Interviewer: The target is a rhodanese-like domain-containing protein from Roseobacteraceae, possibly a single domain of it: MLEFLEIFVGDGQGLLVDARMPDVYAAATLPGAVNLPAQTLRADNPYRDDLLTALGVRNGDHAGAFDLMFFGAGADDQDAPNALRSLLETGYPATKLKYYRGGMDNWRALGLTVAGKL

The starting binder is a nanobody: QVQLQESGGGLVQAGGSLRLSCAASEHTSRPLNEGWFRQAPGKEREFVAAIELFNGGTYYADSVKGRFTISRDNAKRTQYLQMSSLKPEDTAVYYCAADRNLRWSDLYTNYDYWGQGTQVTVSS

Where is the site?

Designer: It includes the target's helical residues Y25, A26, T40, Y47, D50, L51 and L55, the V34–L36 strand, and terminal K117 and L118. Numbering is sequential along each chain, without an antibody scheme. All structures and binding outcomes here are computed rather than measured.

Interviewer: What do the binder mutations L32V, Y59W and R103W do, one in each CDR loop?

Designer: The calculation disfavors them. They shrink one side chain and introduce bulky tryptophans, but neither this mutant nor the start has a reliable placement, so contacts offer no explanation.

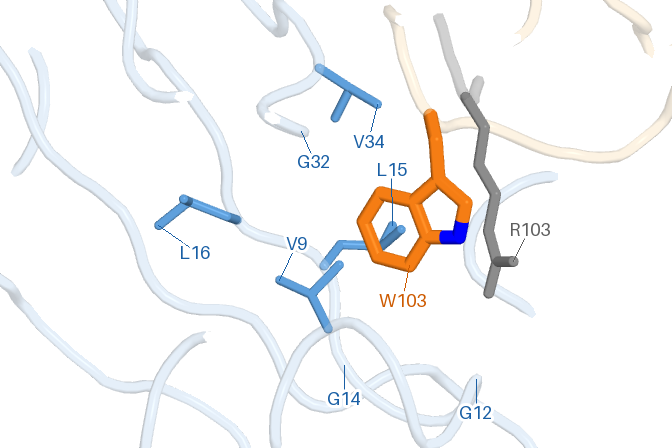
R103W near the target's L15, G32 and V34, with the old side chain gray, the new one orange and target residues blue. Here and below, any dashes link polar atoms that lie close in one sampled model; the text follows the consensus of the predictions, so the two can differ.

Interviewer: And L32F, G57P and Y108F?

Designer: This mutant is less likely to bind, by the model. Proline restricts CDR2's backbone and CDR3 loses a hydroxyl, but placement remains too uncertain to assign a cause.

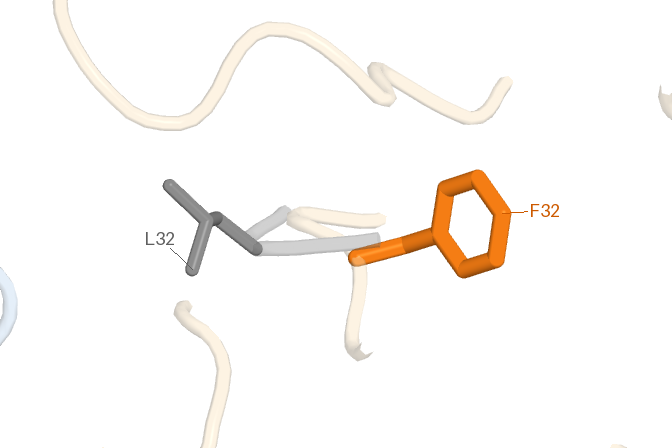
L32F, with no target residue close enough to draw.

Interviewer: What about N55D, L102I and L107N?

Designer: These are disfavored too. CDR2 gains a charge and CDR3 becomes more polar, with no dependable interface to interpret. The start remains the parent sequence.

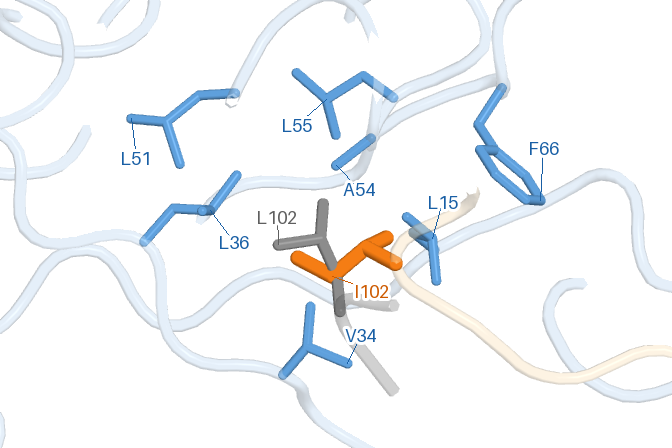
L102I with the target's V34, L36, L51 and L55.

Interviewer: Suppose F54Y is paired with L102I?

Designer: The calculation favors the pair, which becomes the parent sequence. A definite binding position emerges: CDR2's Y54 lies against the target's T40, Y47 and L51, and CDR3's I102 meets the target's L55. Both suit this largely hydrophobic patch. L102I also appears in the previous mutant, which hints at the tyrosine's importance without isolating it.

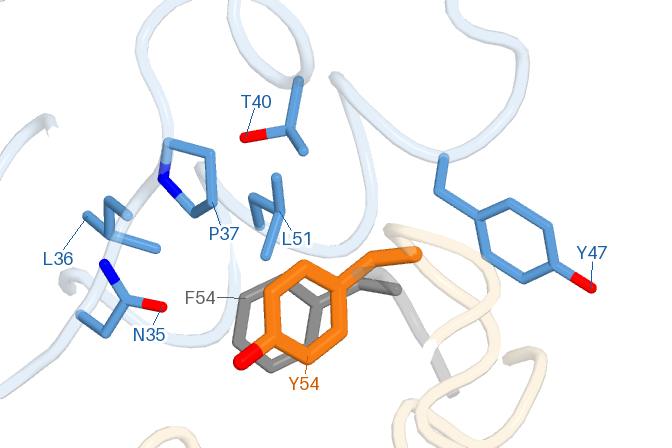
F54Y among the target's N35, T40, Y47 and L51.

Interviewer: How do T28I and N55S fare?

Designer: By the model, binding is more likely, and both are kept. CDR1's position 28 has no consistent target contact either way. The smaller serine shifts position 55's contact from the target's P22 to P37, perhaps letting CDR2 settle differently. The binder's Y59 now reaches the target's A26, I102 reaches L36, and R100 forms a salt bridge with D50.

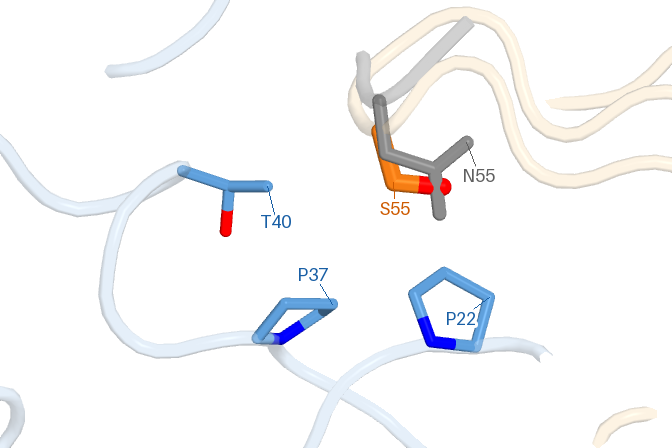
N55S beside the target's P22, P37 and T40.

Interviewer: What happens with Y54L, G57Y and Y59L, all in CDR2?

Designer: The mutant is much less likely to bind, by the model, and has no reliable placement. In the parent sequence, Y54 hydrogen-bonds to the target's N35 backbone, which a leucine side chain cannot do. Y59's ring also leaves the target's A26, and a bulky tyrosine replaces a glycine that grazes the target's P22. Any of these could contribute.

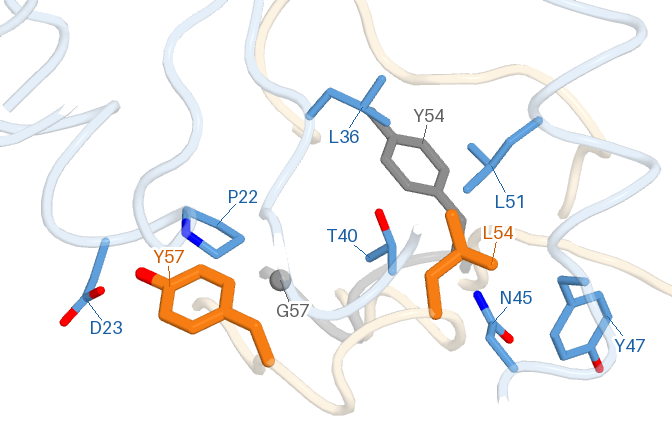
Y54L and G57Y with the target's P22, T40, Y47 and L51.

Interviewer: And R30K with E52R?

Designer: The calculation rates this about level, so the parent sequence stays. In CDR1, lysine keeps arginine's contact with the target's Y47 and salt bridge to D50, but loses a hydrogen bond to the P46 backbone. Position 52 gives up a faint touch on the target's N35, while the binder's W104 gains contact with Y25. These shifts may be minor or may cancel.

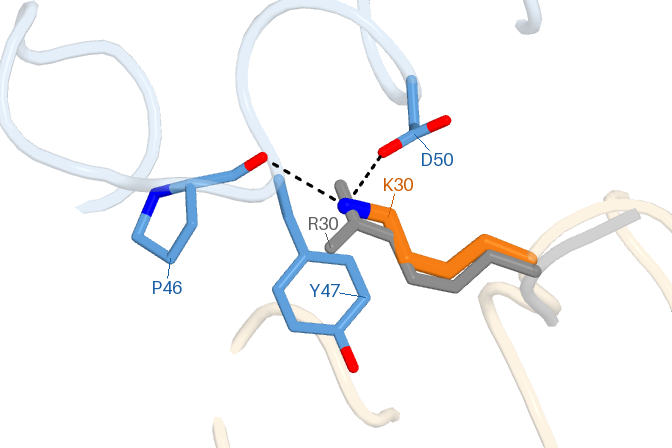
R30K beside the target's P46, Y47 and D50.

Interviewer: What about serines in CDR2: L53S, Y54S and Y59S?

Designer: They are strongly disfavored, and the model cannot place the binder with confidence. Serine is probably too small and polar to replace L53 against the target's Y47, Y54 against its hydrophobic patch, or Y59 against A26.

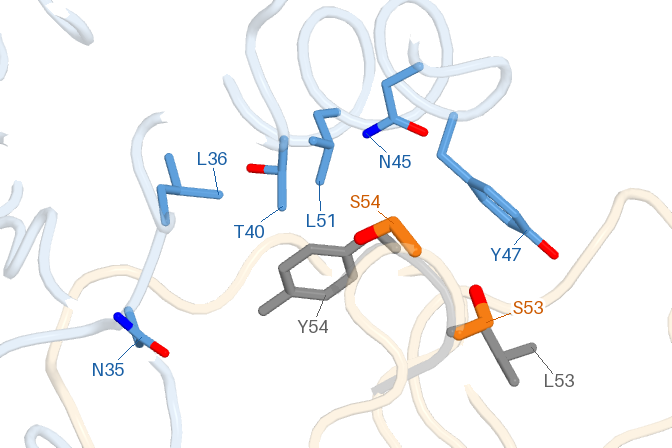
Y54S and L53S with the target's N35, T40, Y47 and L51.

Interviewer: How about R30N, R100Y and Y108I?

Designer: Binding is far less likely, by the model, with no dependable placement. Both arginines form salt bridges with the target's D50 in the parent sequence, and their replacements are neutral. Y108's contacts with the target's K117 and L118, including a hydrogen bond to the L118 backbone, disappear too. The cause cannot be singled out.

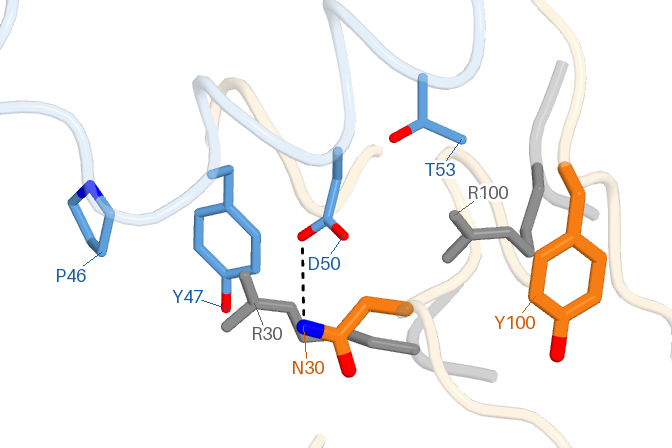
R30N and R100Y near the target's P46, Y47 and D50.

Interviewer: And R30G, W104L and L107D?

Designer: The calculation favors this mutant, making it the parent sequence. Glycine only brushes the target's D50, so R30's salt bridge is apparently dispensable here. In CDR3, W104 skims the target's G32 and V34, whereas leucine rests against L118, plausibly a better hydrophobic fit. Position 107 stays off the interface, where aspartate may suit the solvent. The binder's D106 also reaches L118, and R103 gains contact with the target's V34 and a hydrogen bond to its G32 backbone.

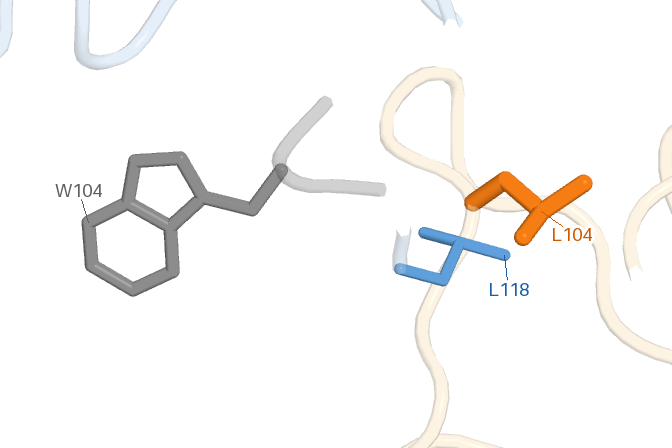
W104L beside the target's L118.

Interviewer: What do L53I, Y54L and I102R do?

Designer: They make binding much less likely, by the model, and placement becomes uncertain. Isoleucine changes the shape facing the target's Y47, and Y54's ring and hydroxyl are removed. I102 sits against the target's L36 and A54, nonpolar surroundings that probably suit a charged arginine poorly.

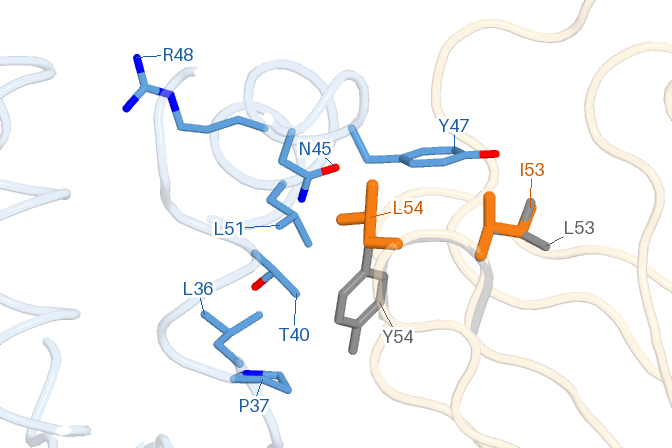
Y54L and L53I with the target's L36, T40, Y47 and L51.

Interviewer: How do P31A and R100K turn out?

Designer: Both carry forward, as the calculation favors the pair. The contacts hardly explain why. CDR1's position 31 still grazes the target's Y47 and now also D50, while CDR3's position 100 only brushes the target's A54, before and after. Removing proline might relax CDR1.

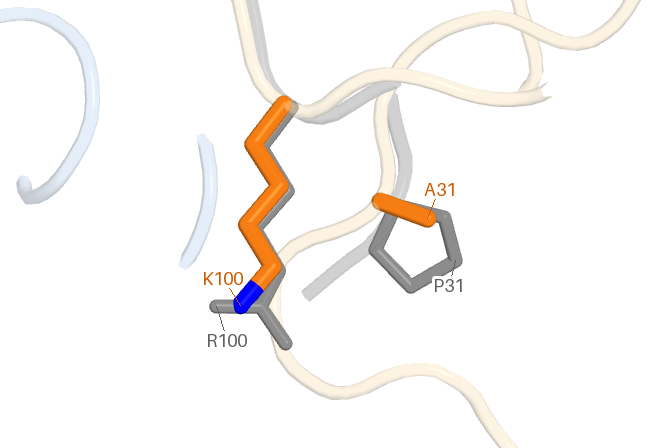
P31A and R100K, with no target residue close enough to draw.

Interviewer: And Y54F with L104Y?

Designer: This is heavily disfavored, leaving no trustworthy placement. Phenylalanine keeps the ring but lacks the hydroxyl for bonding to the target's N35 backbone. That suggests the hydroxyl matters, although a larger tyrosine at 104 could also fit badly against the target's L118.

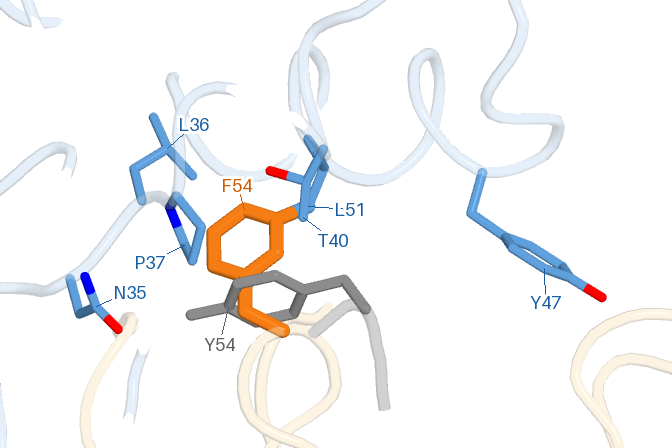
Y54F among the target's N35, L36, Y47 and L51.

Interviewer: What about Y59F, R103E and L104I?

Designer: The mutant is more likely to bind, by the model, and becomes the parent sequence. F59 keeps tyrosine's contacts with the target's Y25, A26 and L118, so this hydroxyl seems unnecessary. E103 stays against the target's V34 and trades the G32 hydrogen bond for a salt bridge to K117, a plausible benefit of reversing the charge. I104 remains on L118, and I102 regains the target's L55. The credit cannot be divided among the mutations.

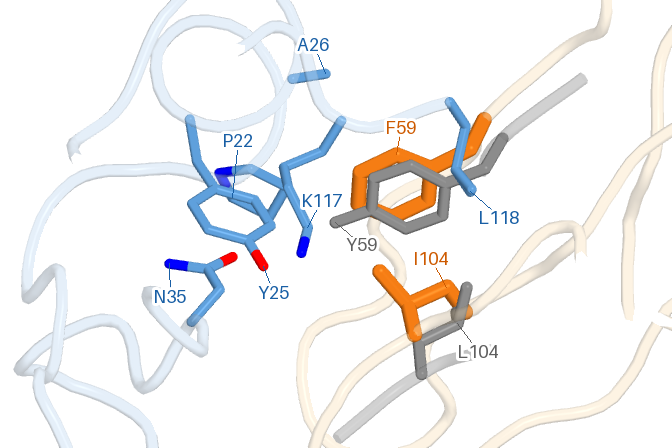
Y59F and L104I with the target's Y25, A26, K117 and L118.

Interviewer: And F59L with D106Y?

Designer: The calculation strongly disfavors them. L59 loses the target's Y25 and A26, and both new residues merely graze L118. The binder's framework F47 also loses L118, Y54 loses L36, and I102 loses the target's L55. New hydrogen bonds from the binder's H27 and G30 backbone to D50, and from R72 to the target's Y47, apparently do not make up for the lost packing.

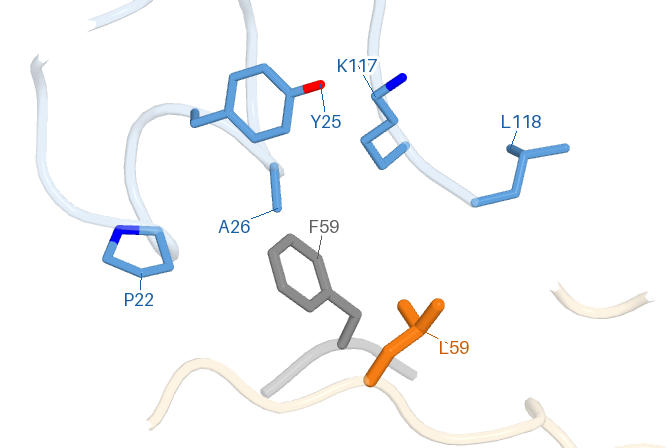
F59L beside the target's Y25, A26 and L118.

Interviewer: What happens with E52S, Y54Q and D106M?

Designer: By the model, this mutant is far less likely to bind, and its placement is unreliable. E52's contact with the target's N35 and D106's with L118 are lost. Glutamine can form hydrogen bonds, but probably cannot cover the target's L36, T40, Y47 and L51 as tyrosine's ring does.

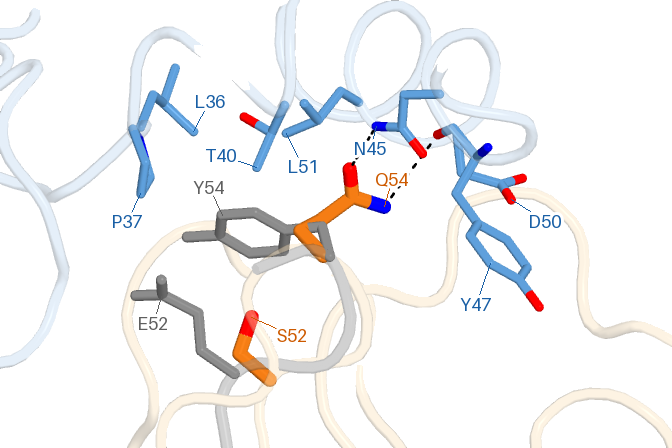
Y54Q and E52S with the target's L36, T40, Y47 and L51.

Interviewer: Which design comes out best overall?

Designer: The parent sequence carrying T28I, R30G, P31A, F54Y, N55S, Y59F, R100K, L102I, R103E, W104I and L107D. It has a confidently predicted interface and is far more likely to bind than the start, by the model: QVQLQESGGGLVQAGGSLRLSCAASEHISGALNEGWFRQAPGKEREFVAAIELYSGGTFYADSVKGRFTISRDNAKRTQYLQMSSLKPEDTAVYYCAADKNIEISDDYTNYDYWGQGTQVTVSS

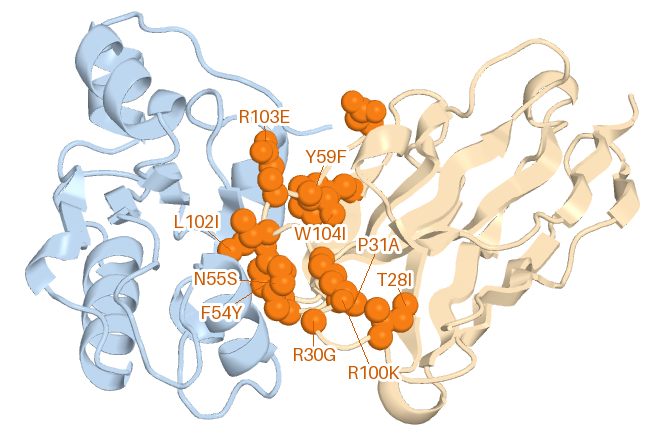
The final complex, with the target pale blue, the binder pale orange and side chains that differ from the start as orange spheres.

Interviewer: So what does this target want from a binder?

Designer: The predictions favor tyrosine at binder position 54, covering the target's L36, T40, Y47 and L51 and hydrogen-bonding to the backbones of N35 and N45. Around it, the binder's L53 meets the target's Y47, L32 meets D50 and L51, E52 meets N35, and a small S55 meets P37.

They also favor an aromatic ring at binder position 59 for the target's Y25, A26 and L118, and a branched hydrophobic residue at 102 for V34, L36 and L55. At the target's tail, the binder's acidic E103 pairs with K117, while an aliphatic residue at 104 joins F47 and D106 around L118.

The calculation disfavors every mutant that replaces Y54, removes the ring at 59 or puts a charge at 102, though each carries other mutations too. Avoid those changes, and avoid trading hydrophobic packing for extra hydrogen bonds around the target's D50.